# Mutating a nanobody against a multi-ubiquitin domain-containing protein

The starting design is a 122-residue nanobody that has no reliably predicted position on its target, a multi-ubiquitin domain-containing protein from a Gemmatimonadota bacterium. Every structure and outcome here is computed, and none is measured.

Target sequence, possibly a single domain: MADLIFKVNGEEIYADHESLLAEEVLKLAKEKGAIPGNPEDYILQGDKGKYKGDDDRVNLEEDNLFIAIPNKPTPVA

Starting design: QVQLQESGGGLVQAGGSLRLSCAVSGSLSSILRADWYRQAPGKQRELVASLTSDGSTDYADSVKGRFTITRDNAKNTVYLQMNSLKPEDTAVYYCHAFVLLSLDTRATGEYWGQGTQVTVSS

Folding the sequences together gives this model.
């Protein structure tokens, strides 16, 4: 079984299908430890542009290198 | 690999101004987001200002209209201009950056400065 490979913030992550919502990509990134915060607090940036979590779909065969950028301040303690 | 160094803190009278600088050095591709935090003794560290690479800014309500975050891309330096300073602005101010380390891998890093003391006397 061949999984699709993509990266978020330098961490290698596997998916079993090519079409995901950006929030699903961010959830996988959190599970892998690529982001420490809640997926909803990030914007996903790939080569094709920026993806909003609950609106935009990612095609991993077209865009597989991502940066998850914090989009609001992280409260401390 | 990446270092943040703050400067520009000190003692100032109420109503005065200071400009903090945060020099970002080391092996990085770009700064994705830069922030200033502050922490007064016995208090929680709080976000003061943030600036994303697209130019978007955000400020704590307590500093809106008085503080301005900017950056100089040529110098890889982030600034906090603090005007109309009040005694309640007294704190250690910390620079924080979220950076892109490598375009090829999309590796990122998160870094803090050591802090600079700002003291505002009445």
């Amino acid at each position: 079984m061949a999984d699709l490979i993509f990266k978020v913030n330098g961490e290698e992550i596997y998916a079993d299908h090519e079409s995901l919502l950006a929030e699903e990509v961010l959830k996988l990134a959190k599970e892998k430890g690529a982001i420490p915060g809640n997926p909803e607090d990030y914007i996903l940036q790939g080569d094709k542009g920026k993806y909003k979590g609950d609106d935009d779909r990612v095609n991993l065969e077209e865009d597989n290198l991502f940066i998850a950028i914090p989009n609001k301040p992280t409260p401390v303690a | 690999q990446v270092q943040l160094q703050e400067s520009g803190g000190g003692l100032v009278q109420a109503g005065g101004s200071l400009r903090l600088s945060c020099a970002v050095s080391g092996s990085l591709s770009s700064i994705l987001r830069a922030d200033w935090y502050r922490q007064a003794p016995g208090k929680q560290r709080e976000l003061v200002a943030s600036l994303t690479s697209d130019g978007s800014t955000d400020y704590a309500d307590s500093v809106k209209g008085r503080f301005t975050i900017t950056r100089d891309n040529a110098k890889n330096t982030v600034y906090l201009q603090m005007n109309s300073l009040k005694p309640e602005d007294t704190a250690v101010y910390y620079c924080h950056a979220f950076v892109l380390l490598s375009l090829d891998t999309r590796a990122t890093g998160e870094y803090w400065g050591q802090g600079t003391q700002v003291t505002v006397s009445s």

Numbering is sequential along each chain, not by an antibody scheme. Residues are the binder's unless assigned to the target, and CDR1, CDR2 and CDR3 are its variable loops.

## Step 1: R33K and A107S

Neither R33 in CDR1 nor A107 in CDR3 has an assignable contact. Is the R33K and A107S variant worth synthesizing for tighter binding?

Result: Probably not, as predicted binding is about unchanged. These conservative mutations leave the binder's placement uncertain, and neither is kept.

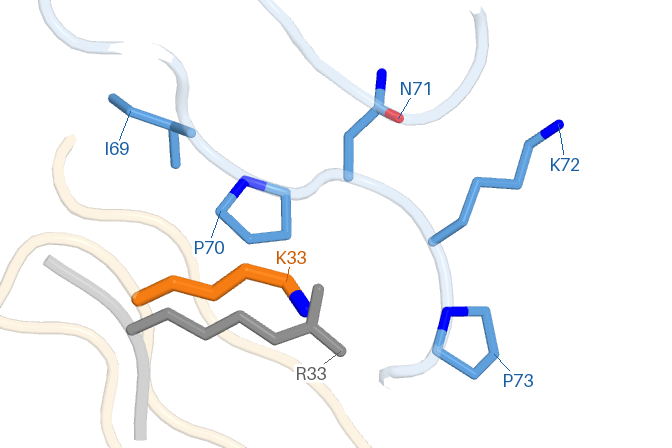
R33K near target I69, P70, N71, K72 and P73, with the old side chain gray, the new one orange and target residues blue. These views use one predicted model apiece and draw its polar contacts as dashes; the text counts only contacts that most of the models share.

## Step 2: S29F

S29 in CDR1 also has no known partner. Does S29F leave the target bound more firmly than the starting design does?

Result: Yes, more firmly in the prediction, and this becomes the running best. The binder now takes a defined position, although F29 makes no stable target contact. The aromatic ring may help indirectly by shaping CDR1.

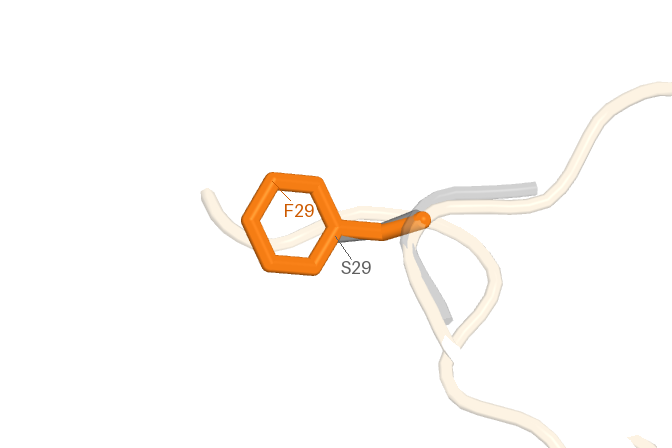
S29F, with no target residue near enough to draw.

## Step 3: R33P

R33 now lies against target P70 and hydrogen-bonds to its backbone. Does R33P hurt or help binding?

Result: It is predicted to hurt, so R33 stays. The placement becomes uncertain again. Proline cannot donate that hydrogen bond, and its rigid ring may distort the binder's backbone.

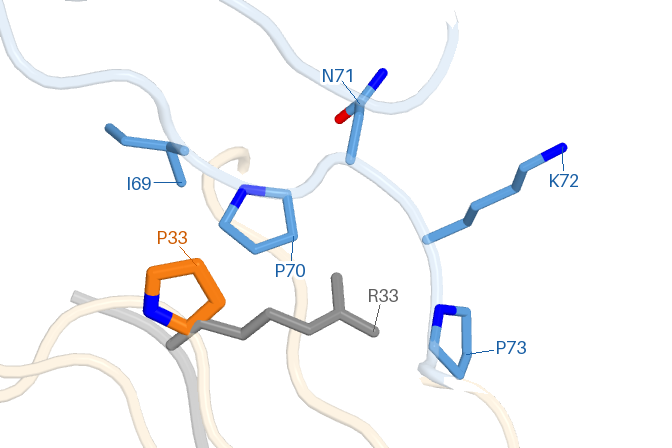
R33P beside target residues I69 through P73.

## Step 4: R33W and T108L

R33 bonds to target P70, while T108 in CDR3 touches target N9. Would you expect R33W with T108L to loosen the binder's hold?

Result: Yes, the modelled hold loosens, no clear placement remains, and both are dropped. Tryptophan may lack arginine's flexible reach, but the leucine could also be responsible.

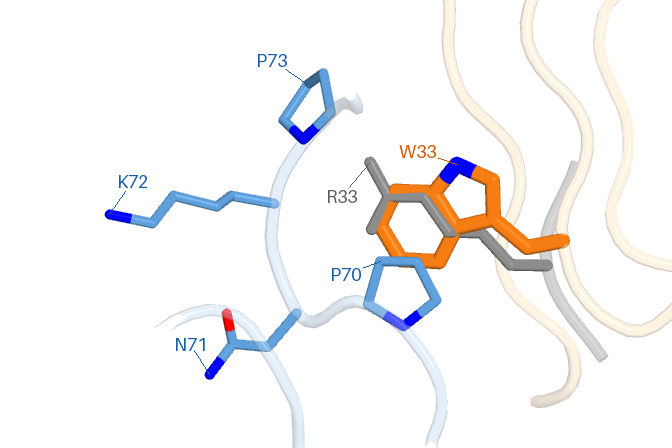
R33W near target P70, N71, K72 and P73.

## Step 5: T108V

T108 rests against target N9. Is T108V worth making if the goal is tighter binding?

Result: Yes, likely so: predicted binding improves, and T108V joins S29F in the running best. V108 touches both N9 and I67 of the target, and binder L32 also reaches that isoleucine. Swapping a hydroxyl for a methyl preserves the branched shape and probably suits this nonpolar neighbor better.

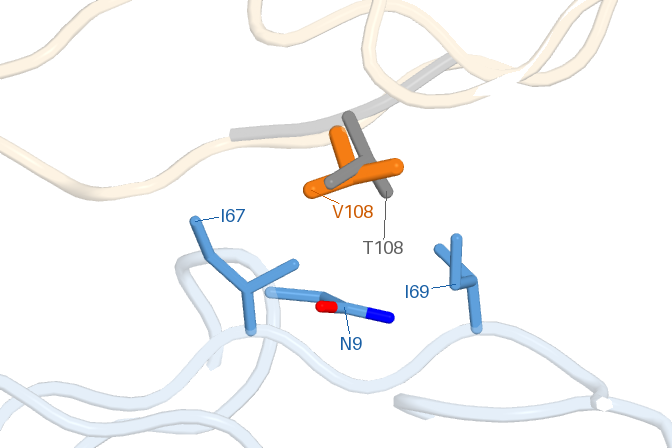
T108V with target N9, I67 and I69.

## Step 6: R33T and R106E

R33 bonds to target P70. R106 in CDR3 forms a salt bridge with target D47, pairs backbones with target G10 and lies along target L65 and I67. Do R33T and R106E give a firmer hold than the running best?

Result: No, the predicted hold is far weaker, with no dependable placement, and both arginines stay. Glutamate would plausibly repel target D47, though its effect cannot be separated from that of losing R33.

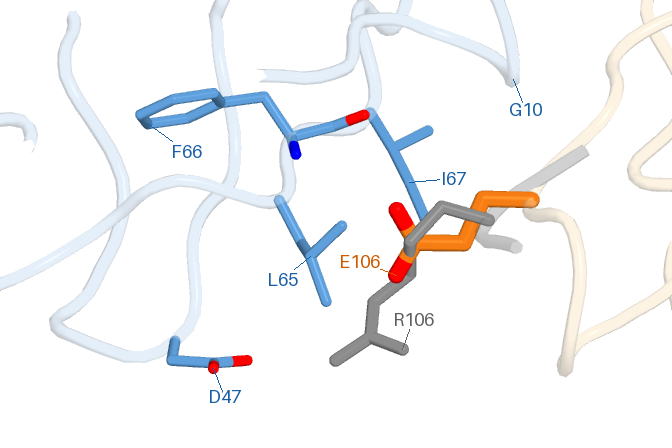
R106E among target G10, D47, L65, F66 and I67.

## Step 7: S53Y

S53 in CDR2 has no lasting contact with the target. Does S53Y hurt or help?

Result: It hurts computed binding and is set aside. Y53 reaches target K50, H96 meets target T74, and T105 pairs backbones with target G10. However, L32 and L100 leave target I67 and F98 leaves target I69, nonpolar losses that may outweigh the gains.

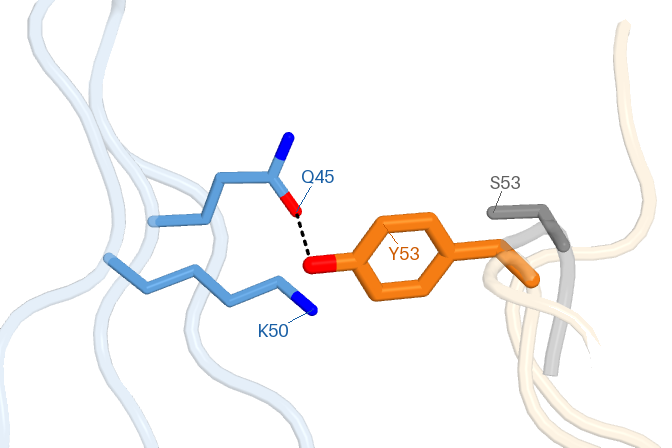
S53Y near target Q45 and K50.

## Step 8: F98T and V108Q

In CDR3, F98 covers target I69 and P70, and V108 touches target N9 and I67. Would F98T with V108Q loosen the hold?

Result: Yes, greatly, by prediction, and neither is kept. The binder loses its defined position, probably because polar side chains replace hydrophobic packing. Each mutation's share is unknown.

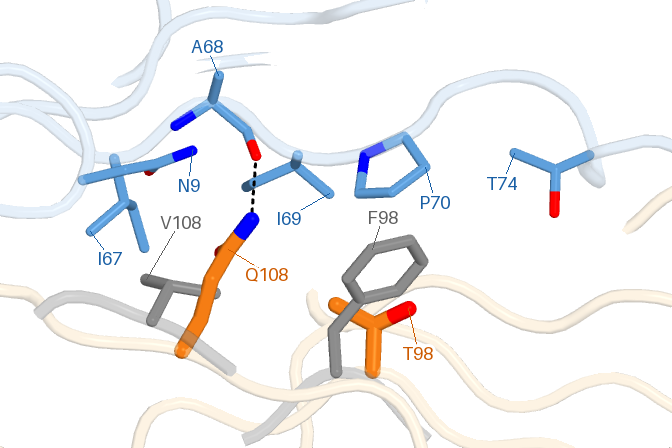
V108Q and F98T with target N9, I67, I69, P70 and T74.

## Step 9: T52N and S53Y

Neither T52 nor S53 in CDR2 consistently touches the target. Is a variant combining T52N and S53Y worth synthesizing?

Result: Yes, it is expected to bind better, and both enter the running best. Y53 hydrogen-bonds to target Q45 and nestles against target K50, I67 and I69. Other contacts shift: R33 gains target K72, for example, while D54 loses its salt bridge to target K50. N52 has no stable target contact, but since S53Y alone fares worse, it may help position the ring.

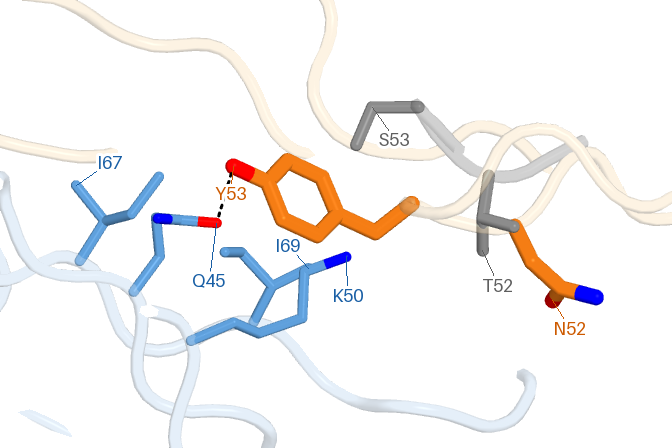
S53Y and T52N near target Q45, K50, I67 and I69, with the old binder overlaid on the new pose.

## Step 10: A107Q

A107 only grazes target N9 and G10. Does A107Q leave the target bound more firmly?

Result: No, about as firmly in the model, so the running best stands. Glutamine grazes the same residues, suggesting that its amide finds no partner. Y53 slips off target I67.

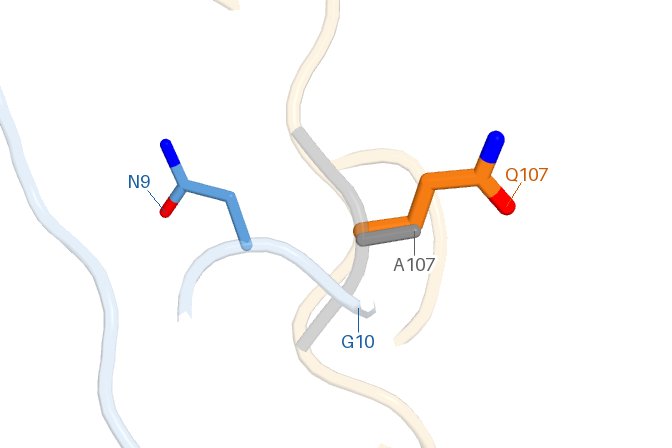
A107Q beside target N9 and G10.

## Step 11: S102D and A107Q

S102 in CDR3 has no regular target partner, and A107 skims target N9 and G10. Do S102D and A107Q together hurt or help?

Result: Neither, as predicted binding stays about level, and the pair is not adopted. D102 and Q107 add no contacts, so the new charge probably faces solvent. Y53 and V108 lose touch with target I67 at no evident cost.

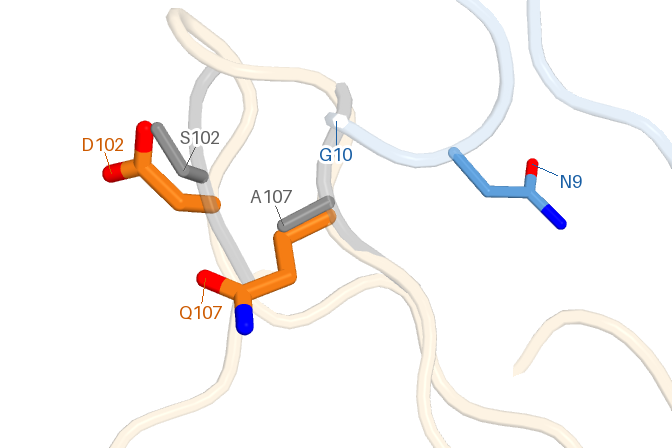
A107Q and S102D, with target N9 and G10.

## Step 12: L103V and E110G

In CDR3, L103 makes no persistent target contact and E110 brushes target T74. Would you expect L103V with E110G to loosen the hold?

Result: Yes, the predicted hold loosens, and both are discarded. Neither new residue engages the target. F98 gains target I69 and W112 gains target T74, but R33 leaves target I69 and Y53 leaves target I67, suggesting an indirect rearrangement.

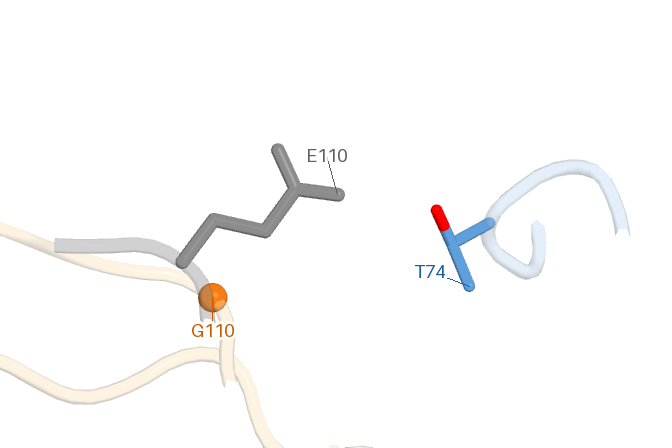
E110G near target T74.

## Step 13: E110G

E110 has only that light contact with target T74. Is E110G alone worth making?

Result: No, it is predicted to bind worse, so E110 stays. R33 and Y53 lose the same contacts as in step 12, and T105 loses its backbone bond to target G10. Glycine may make CDR3 too flexible.

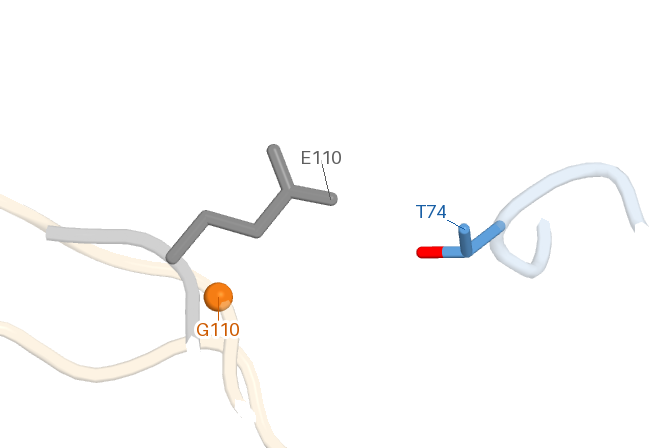
E110G alongside target T74.

## Step 14: F98Y and A107R

F98 sits against target P70, and A107 is at the fringe of target N9 and G10. Do F98Y and A107R secure the target more firmly than the running best?

Result: No, less firmly by prediction, and neither is retained. Both positions keep their contacts, and E110 even gains a hydrogen bond to target T74, so the contacts do not explain the decline.

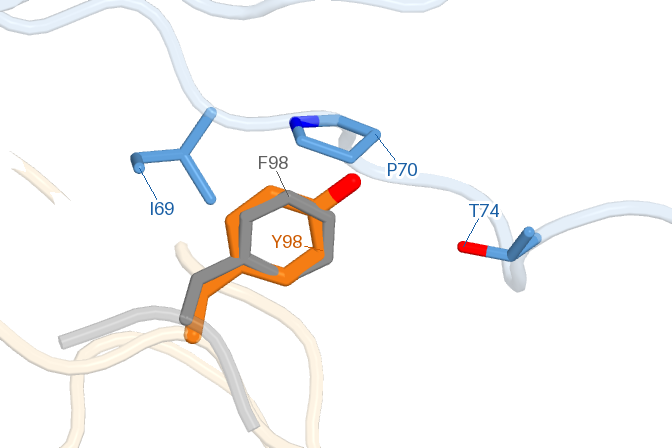
F98Y with target I69, P70 and T74.

## Step 15: L100Y and R106S

L100 in CDR3 lightly touches target I67. R106 bonds to target G10 and D47 and lies across target L65, F66 and I67. Do L100Y and R106S hurt or help?

Result: They hurt predicted binding badly, leave the placement unresolved and are rejected. Serine has neither the charge for the salt bridge nor the length for that packing, although the bulkier tyrosine may contribute too.

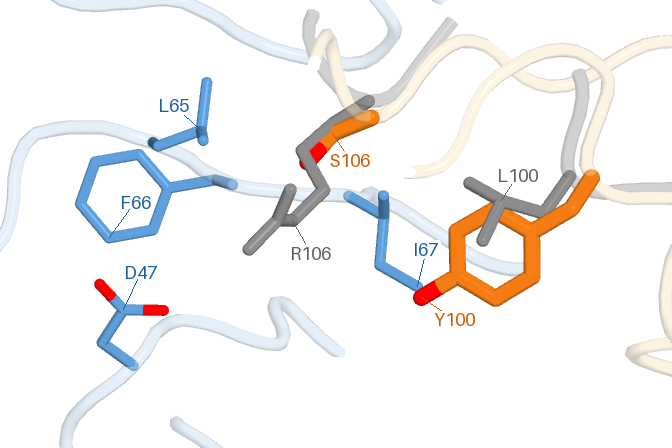
R106S and L100Y near target D47, L65, F66 and I67.

## Step 16: L28I and A107Q

L28 in CDR1 has no stable target contact, and A107 still grazes target N9 and G10. Would L28I with A107Q loosen the hold?

Result: No, the computed hold tightens, and both join the running best. Neither gains a contact, but framework Q44 hydrogen-bonds to the backbone of target A77, while Y53, T105 and R106 lose contact with target I67, G10 and F66, respectively. Since A107Q alone is neutral, L28I seems to make the difference, perhaps through internal packing.

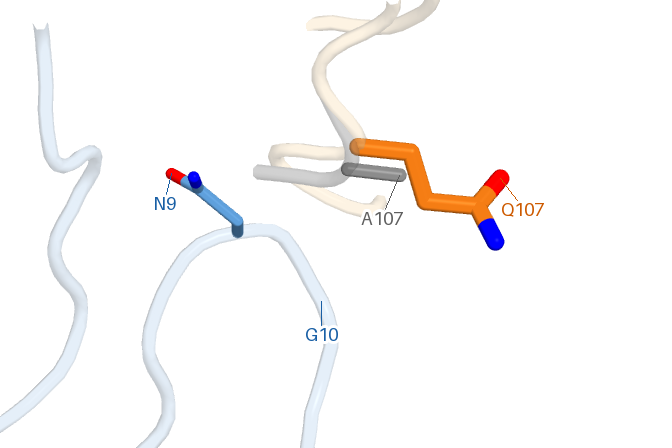
A107Q next to target N9 and G10.

## Step 17: Y53S

Y53 hydrogen-bonds to target Q45 and presses against target K50 and I69. Is the Y53S variant worth synthesizing?

Result: No, predicted binding is far worse, and Y53 stays. S53 touches target I69 and makes a backbone hydrogen bond with target K50, but misses target Q45. With N52 present, the ring's reach appears important.

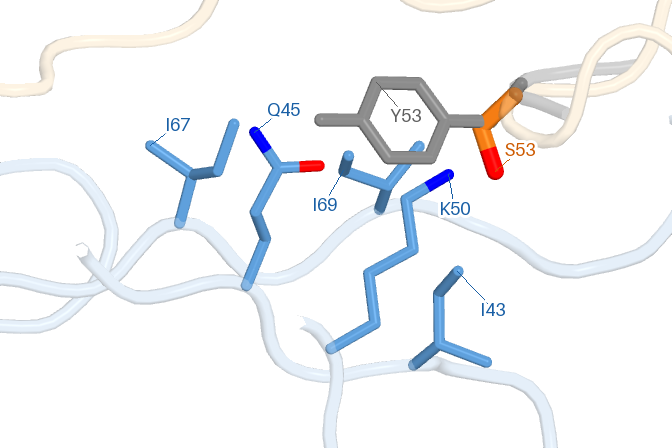
Y53S among target I43, Q45, K50, I67 and I69.

## Step 18: S50L and V108L

S50 in CDR2 just reaches target P73, while V108 contacts target N9 and I67. Do S50L and V108L leave the target bound more firmly?

Result: No, far less firmly in the prediction, and both are dropped. L50 settles against target P73, while L108 keeps target I67 but loses target N9. R33 finds new hydrogen bonds, yet D35 loses target P73 and Q44 its bond to target A77. Either larger side chain may push the interface out of register.

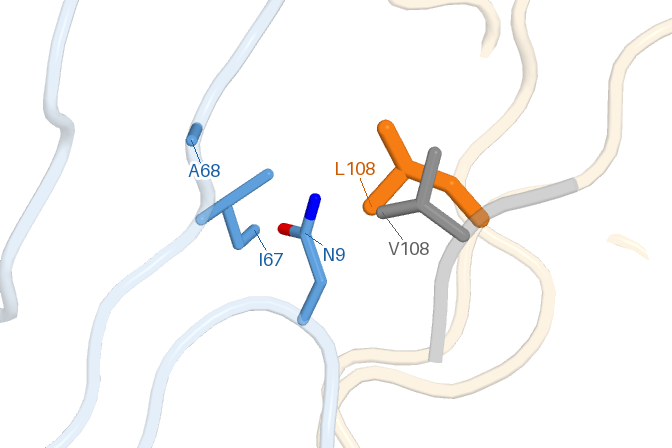
V108L with target N9, I67 and A68.

## The final design

The best design comes from step 16 and carries L28I, S29F, T52N, S53Y, A107Q and T108V. It is predicted to bind far better than the start, with moderate confidence in the modelled interface.

Final sequence: QVQLQESGGGLVQAGGSLRLSCAVSGSIFSILRADWYRQAPGKQRELVASLNYDGSTDYADSVKGRFTITRDNAKNTVYLQMNSLKPEDTAVYYCHAFVLLSLDTRQVGEYWGQGTQVTVSS

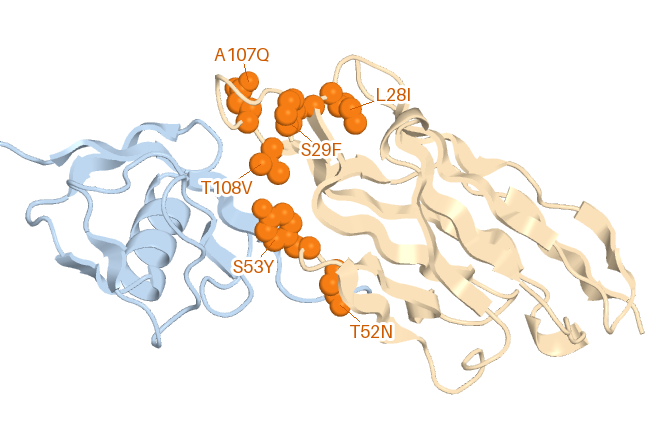
The final complex, with the target pale blue, the binder pale orange and side chains that differ from the start as orange spheres.

## What does this target want from a binder?

The predictions favor nonpolar cover for the target strand bearing I67, I69 and P70, supplied by L32, F98 and a compact valine at 108. Around it, they favor side chains that both pack and bond: R33 for the backbone of target P70, R106 for target D47, and Y53 for target Q45, provided N52 accompanies it. The evidence for F98 and R106 comes from paired mutations only.

D35 and the framework residues Y37, Q44, R45, L47 and W112 cradle the target's tail from P73 to A77, though none is tested by mutation. F29 and probably I28 seem to help indirectly.

The predictions argue against proline at 33 and glycine at 110. Less certainly, since these changes come in pairs, they also disfavor losing the positive charge at 106, more polar residues at 98 and 108, and leucine at 50 and 108.